Student: The target is an acyl carrier protein from Nocardiaceae: MTVSDTADRTIAHTVVECINLEVPSVPLDVDRDAELAAYGLNSMKAVEVLFGLEDAFHISIEEDELADDTFVSVQSIVDFLVKEKNVADH

The starting nanobody, numbered sequentially along the chain, is: QVQLVESGGGLVQPGGRLRLSCAASGFPFTKYAIQWYRQSPGTERELVAAIFIMINMIDYGDSVKGRFTISRDNAKTTVYLEMNSLKPEDTATYYCSAENRGIQYWGRGTQVTVSS

Here is the predicted structure of the unmutated complex.
Amino acid sequence: MTVSDTADRTIAHTVVECINLEVPSVPLDVDRDAELAAYGLNSMKAVEVLFGLEDAFHISIEEDELADDTFVSVQSIVDFLVKEKNVADH
Amino acid sequence: QVQLVESGGGLVQPGGRLRLSCAASGFPFTKYAIQWYRQSPGTERELVAAIFIMINMIDYGDSVKGRFTISRDNAKTTVYLEMNSLKPEDTATYYCSAENRGIQYWGRGTQVTVSS
Repeated sequence: MTVSDTADRTIAHTVVECINLEVPSVPLDVDRDAELAAYGLNSMKAVEVLFGLEDAFHISIEEDELADDTFVSVQSIVDFLVKEKNVADH
Repeated sequence: QVQLVESGGGLVQPGGRLRLSCAASGFPFTKYAIQWYRQSPGTERELVAAIFIMINMIDYGDSVKGRFTISRDNAKTTVYLEMNSLKPEDTATYYCSAENRGIQYWGRGTQVTVSS
């Protein structure tokens, strides 16, 4: 299967890149449901991932928009971005 | 300007307990990780506990896991370290820290001494 040329990147791809920058042990092809803590995501790295997401998607993330489990996996972050921040999946 | 002020240190016997406070100001409290570090003379600073307040993500150093608890009061912009079952090895200066864009800010520290 070829990668669709309707989008050069997806929300998930961008999320994984932000995470990989802070947690290099998370591979770029990580299972979207894999627990990020198992790869070494911790509180200090999660702060940097949050800032990276804000920059990449040009949004501001507030505490009342997050659940405690938002940063469990790539998929939970993607779901948050789509549903709560209205970021389109292109 | 980021300001971090620790309090609650003191002298305690082995097996005792203490509660440290870190009053924070000058930054968006909930968007940052607040950390407790400790240092004894002649050693490197050691991470004790950290909390990413926004998502309530908490990490502990291996030597304190199960004995120390980090918590917060957002209204007071204050982070706490509840220290139980204290040992002489916990004797150190305890520092509150916050990181902003690769710059780590430090409080002045509070002394904890565990001795019979």

Tutor: All structures here are computed, and each verdict on binding is a prediction from a modeled interface, not a measurement.

Student: The first trial changes the nanobody's methionine 54 to tyrosine. This CDR2 residue rests against target Ile61, Glu62, Glu63 and Leu66. What happens?

Tutor: Predicted binding is much weaker, so the start remains the parent sequence, the best so far. No reliable pose emerges, but a rigid ring may be too bulky here.

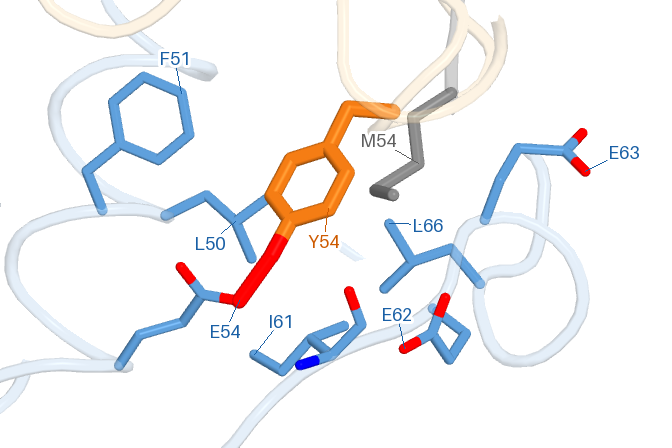
Methionine 54 to tyrosine near target Ile61, Glu63 and Leu66, with the old side chain gray, the new one orange and target residues blue. Dashes in these pictures mark polar contacts in a single prediction; a bond that most other predictions lack is treated as absent in the text.

Student: What about phenylalanine 52 to aspartate together with methionine 54 to alanine? Phe52, also in CDR2, lies on target Ser43, Ala46, Val47 and Leu50.

Tutor: Predicted affinity decreases sharply, and the placement is uncertain. A charge probably suits that largely nonpolar helix face poorly, though this trial cannot separate the changes.

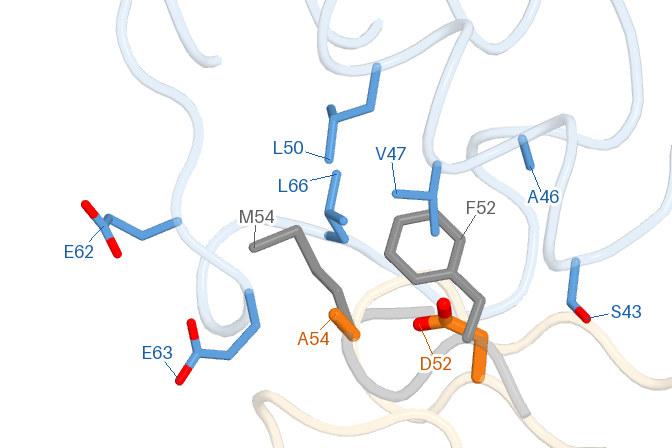
Phenylalanine 52 to aspartate and methionine 54 to alanine, with target Val47, Leu50 and Leu66.

Student: And isoleucine 55 to glutamate? This CDR2 side chain touches target Leu66 and Phe71.

Tutor: That is predicted to be strongly deleterious. Without a dependable pose, I can only infer that a carboxylate is unwelcome among hydrophobic residues and near the target's Asp68.

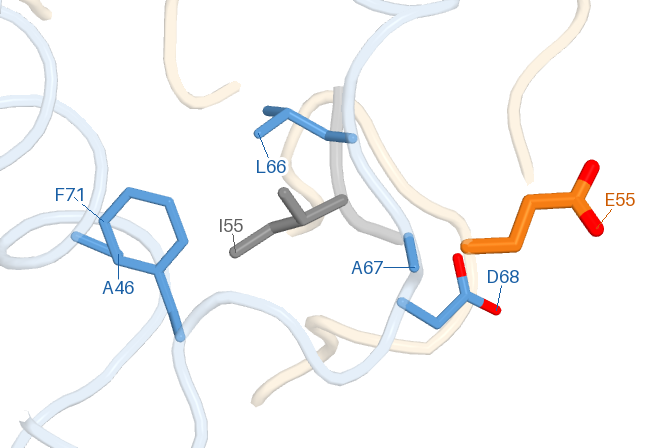
Isoleucine 55 to glutamate, overlaid on the parent's pose, with target Leu66, Asp68 and Phe71.

Student: Suppose we change phenylalanine 52 to tyrosine, keeping a ring where it meets target Ala46 and Val47.

Tutor: Predicted binding is weaker, and the model finds no convincing arrangement. The added hydroxyl may lack room or a hydrogen-bonding partner.

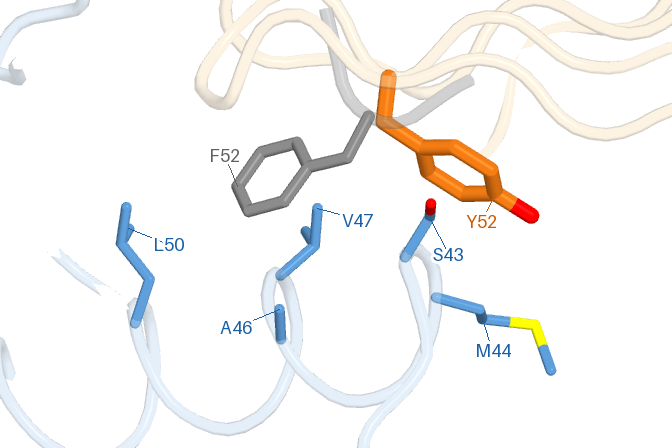
Phenylalanine 52 to tyrosine, with target Ser43, Ala46, Val47 and Leu50.

Student: How does alanine 50 to tyrosine fare? The CDR2 alanine only grazes target Ser43.

Tutor: There is a large decrease in predicted affinity. The pose is unresolved, but the small gap beside Ser43 probably cannot hold a ring.

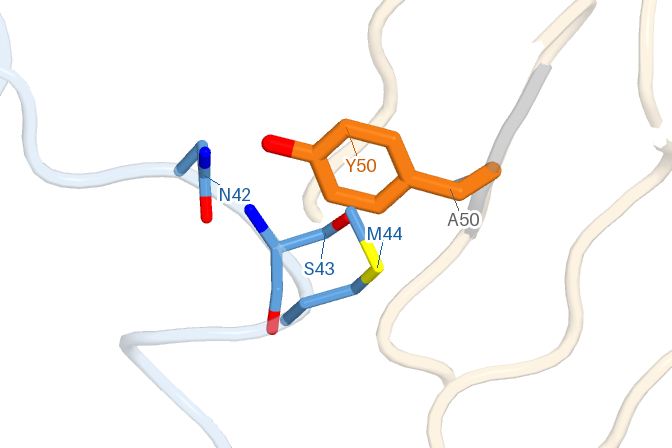
Alanine 50 to tyrosine, overlaid on the parent's pose, with target Asn42, Ser43 and Met44.

Student: Next is phenylalanine 52 to leucine, again at the contact with the target helix around Val47.

Tutor: The change is predicted to be deleterious, with no trustworthy pose. Leucine is hydrophobic too, so the ring's broad, flat shape seems to matter.

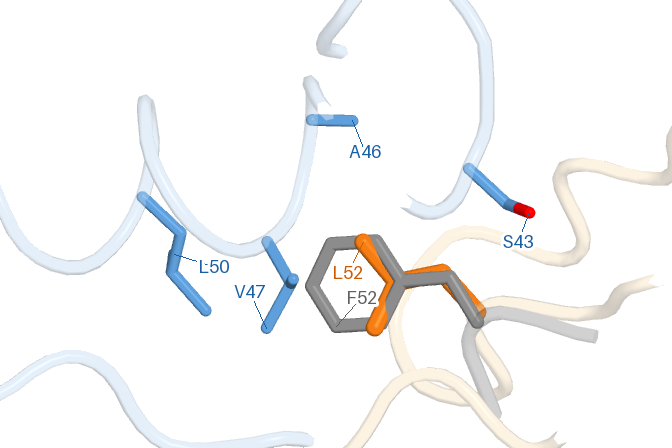
Phenylalanine 52 to leucine, with target Ser43, Ala46, Val47 and Leu50.

Student: What of aspartate 59 to glutamine? In CDR2, Asp59 touches target Asn42 and hydrogen-bonds to both the backbone and side chain of Ser43.

Tutor: Predicted affinity decreases, and the new contacts are uncertain. A short carboxylate suits the exposed backbone at a helix's start, and the longer, neutral glutamine may fit it less well.

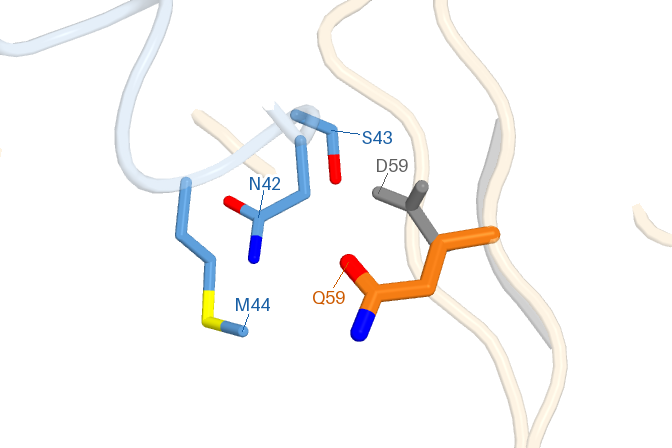
Aspartate 59 to glutamine, with target Asn42, Ser43 and Met44.

Student: And aspartate 59 to tryptophan, at those same bonds to target Ser43?

Tutor: Predicted binding is far weaker, without a credible pose. Tryptophan cannot accept hydrogen bonds as aspartate does, and it probably crowds the site.

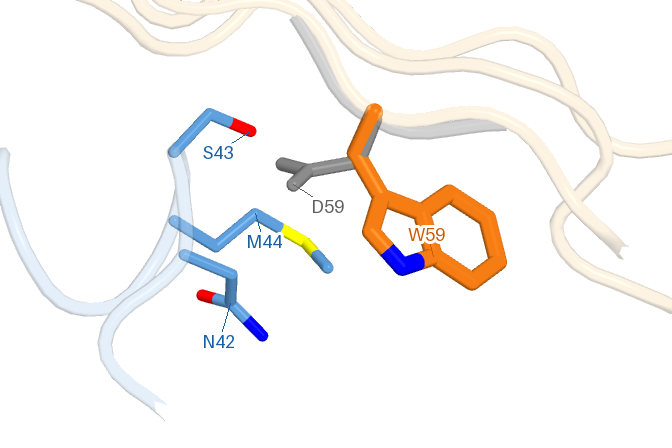
Aspartate 59 to tryptophan, overlaid on the parent's pose, with target Asn42, Ser43 and Met44.

Student: Now take methionine 54 to histidine, where the methionine meets target Ile61 through Glu63, and Leu66.

Tutor: It is predicted to be highly deleterious. The docking is unclear, but as with tyrosine, a stiff ring may not fit where a flexible chain does.

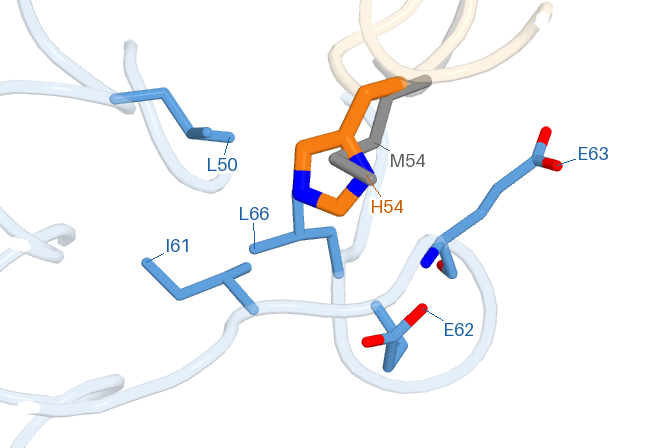
Methionine 54 to histidine, overlaid on the parent's pose, with target Ile61, Glu63 and Leu66.

Student: What does methionine 54 to alanine do alone, against that same stretch of target?

Tutor: Predicted binding is stronger, and this becomes the parent sequence. Ala54 only brushes target Glu63, Leu66 and Asp68, while the nanobody's Ile55 gains contact with target Ala67. Less bulk may let the loop settle closer. This also points to Asp52 as the likely problem in the earlier pair.

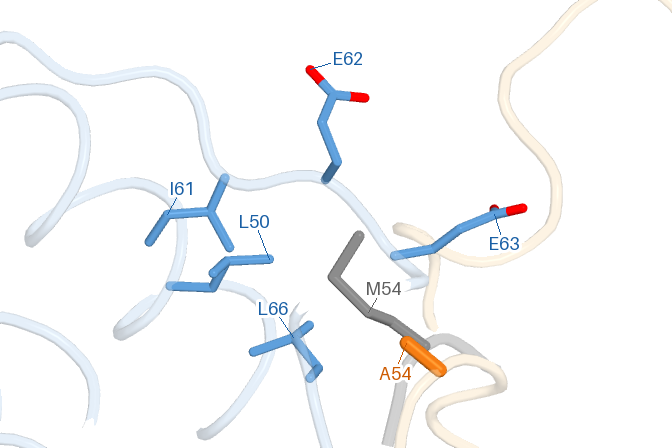
Methionine 54 to alanine, with target Ile61, Glu63 and Leu66.

Student: Consider phenylalanine 52 to isoleucine with glycine 102 to serine. Phe52 lies on the target helix, and the backbone of Gly102, in CDR3, hydrogen-bonds to target Glu48.

Tutor: Predicted affinity decreases greatly, and no pose is well supported. Losing the ring or the glycine's flexibility could each contribute.

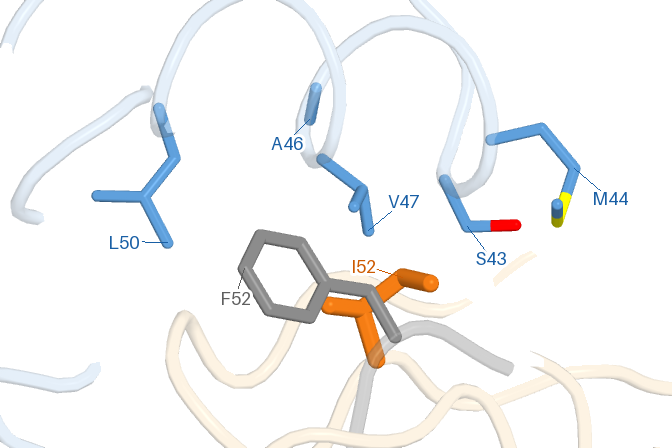
Phenylalanine 52 to isoleucine, with target Ser43, Ala46, Val47 and Leu50.

Student: How about glutamate 99 to leucine? This CDR3 glutamate sits close to target Glu48.

Tutor: The change is predicted to be beneficial and joins Ala54 in the parent sequence. Leu99 packs against target Met44, and the nanobody's Ala33 now reaches target Val47. Hydrophobic contact likely replaces repulsion between negative charges.

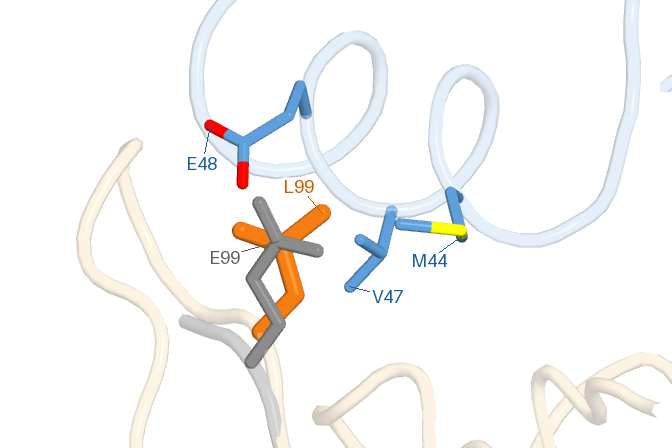
Glutamate 99 to leucine, with target Met44, Val47 and Glu48.

Student: In CDR1, we have phenylalanine 29 to serine plus alanine 33 to valine. Phe29 has no consistent target contact, while Ala33 touches target Met44 and Val47.

Tutor: Predicted affinity increases, and both enter the parent sequence. Val33 keeps those contacts and adds target Ser43, while Ser29 skims target Glu63. The nanobody's Leu99 gains Val47, though its Thr30 loosens from Glu63 and its Ile55 leaves target Phe71. Valine may fill the space better, but neither change is tested alone.

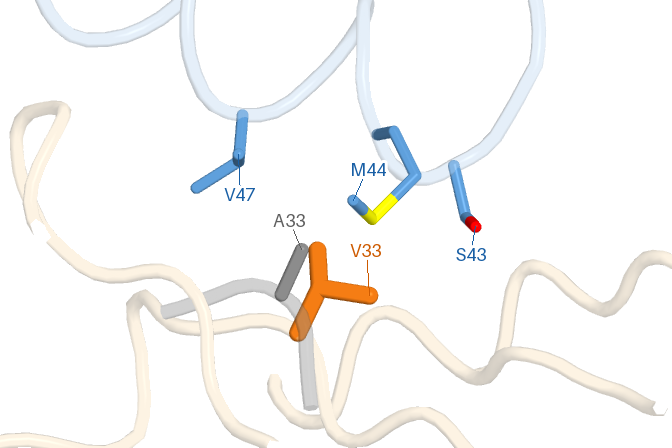
Alanine 33 to valine, with target Ser43, Met44 and Val47.

Student: What follows from tyrosine 32 to threonine? This CDR1 tyrosine lightly touches target Val47.

Tutor: Predicted binding is weaker. Thr32 makes no steady contact, and although Ile55 regains target Phe71, Gly102 loses its hydrogen bond to target Glu48. The tyrosine may help position CDR3.

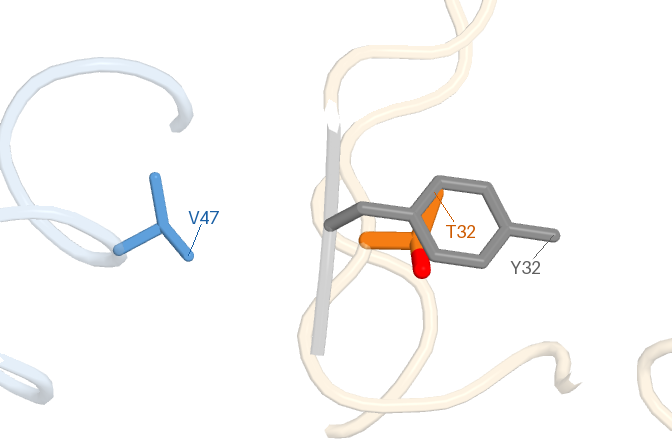
Tyrosine 32 to threonine, with target Val47.

Student: And threonine 30 to serine, in CDR1, where the threonine now just grazes target Glu63?

Tutor: That is predicted to be neutral, so the parent sequence stays. Serine grazes Glu63 too, suggesting that the methyl group contributes little.

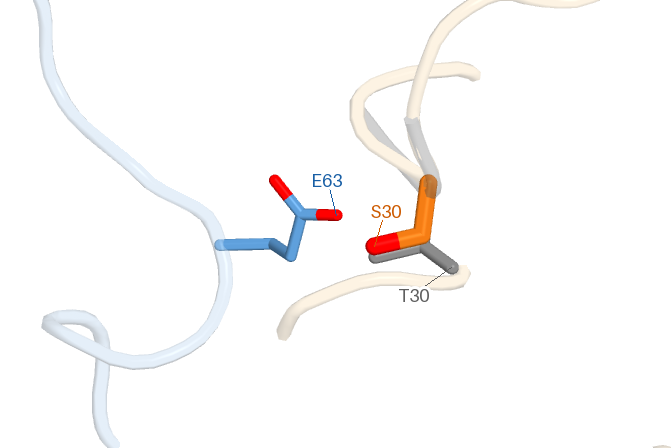
Threonine 30 to serine, with target Glu63.

Student: What about aspartate 59 to serine with glycine 102 to serine? The old residues hydrogen-bond to target Ser43 and Glu48, respectively.

Tutor: Predicted affinity decreases steeply. Ser59 keeps the bonds to Ser43 but loses target Asn42, and Ser102 barely reaches Glu48. The nanobody's Leu99 comes off target Met44 and Val47, while its Leu47 picks up Met44 and its Ile55 picks up Phe71. CDR3 may have shifted, but either change could be responsible.

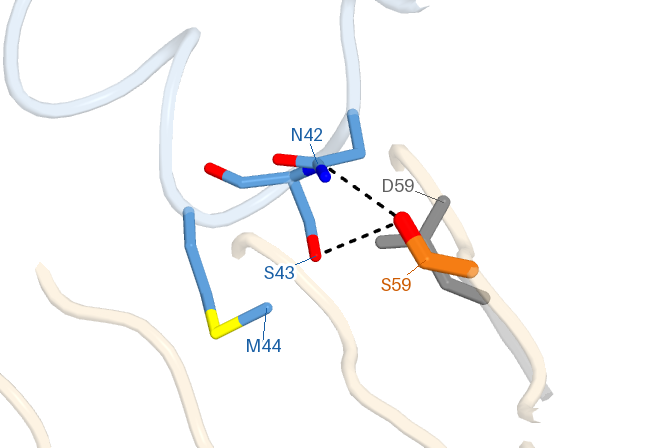
Aspartate 59 to serine, with target Asn42, Ser43 and Met44.

Student: What does phenylalanine 52 to tyrosine do in this parent sequence, where the ring touches target Ser43, Ala46 and Val47?

Tutor: Here predicted binding is much weaker. Tyr52 touches the same residues. Elsewhere Ile55 gains target Phe71 and Met57 gains target Leu41, while Leu99 loses Val47. The hydroxyl may nudge the interface out of place, though these contacts hardly explain so large a drop.

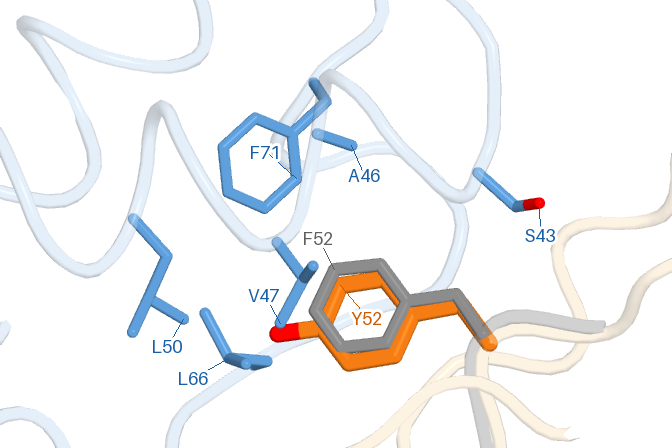
Phenylalanine 52 to tyrosine, with target Ser43, Ala46, Val47 and Phe71.

Student: Which design is best overall?

Tutor: The one carrying Ser29, Val33, Ala54 and Leu99. Its interface is modeled with confidence, and its predicted binding is far stronger than the start's: QVQLVESGGGLVQPGGRLRLSCAASGFPSTKYVIQWYRQSPGTERELVAAIFIAINMIDYGDSVKGRFTISRDNAKTTVYLEMNSLKPEDTATYYCSALNRGIQYWGRGTQVTVSS

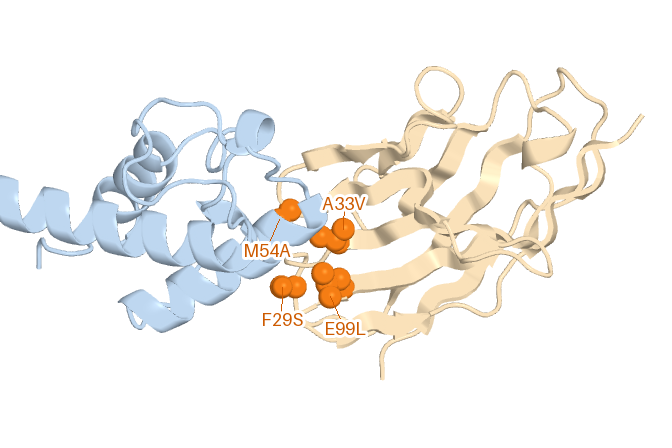
The final complex, with the target pale blue, the nanobody pale orange and side chains that differ from the start as orange spheres.

Student: So what does this target want from a binder?

Tutor: The predictions favor nonpolar cover for the target helix from Ser43 to Val47: phenylalanine at 52, valine at 33 and leucine at 99, supported by Met57 and Gln35. Beside target Leu66, they favor a small residue at 54 and a hydrophobic one such as isoleucine at 55.

Around that core, the best model has Asp59 hydrogen-bonding to target Ser43, and the backbone of Gly102 to target Glu48. The nanobody's Lys31 and Arg101 form salt bridges with target Glu54, though neither is varied. Tyr32 appears worth keeping despite its light contact, while position 30 tolerates serine.

The predictions disfavor rings at 50 or 54, negative charge at 55 or 99, longer side chains at 59, and every replacement tried for Phe52, even tyrosine.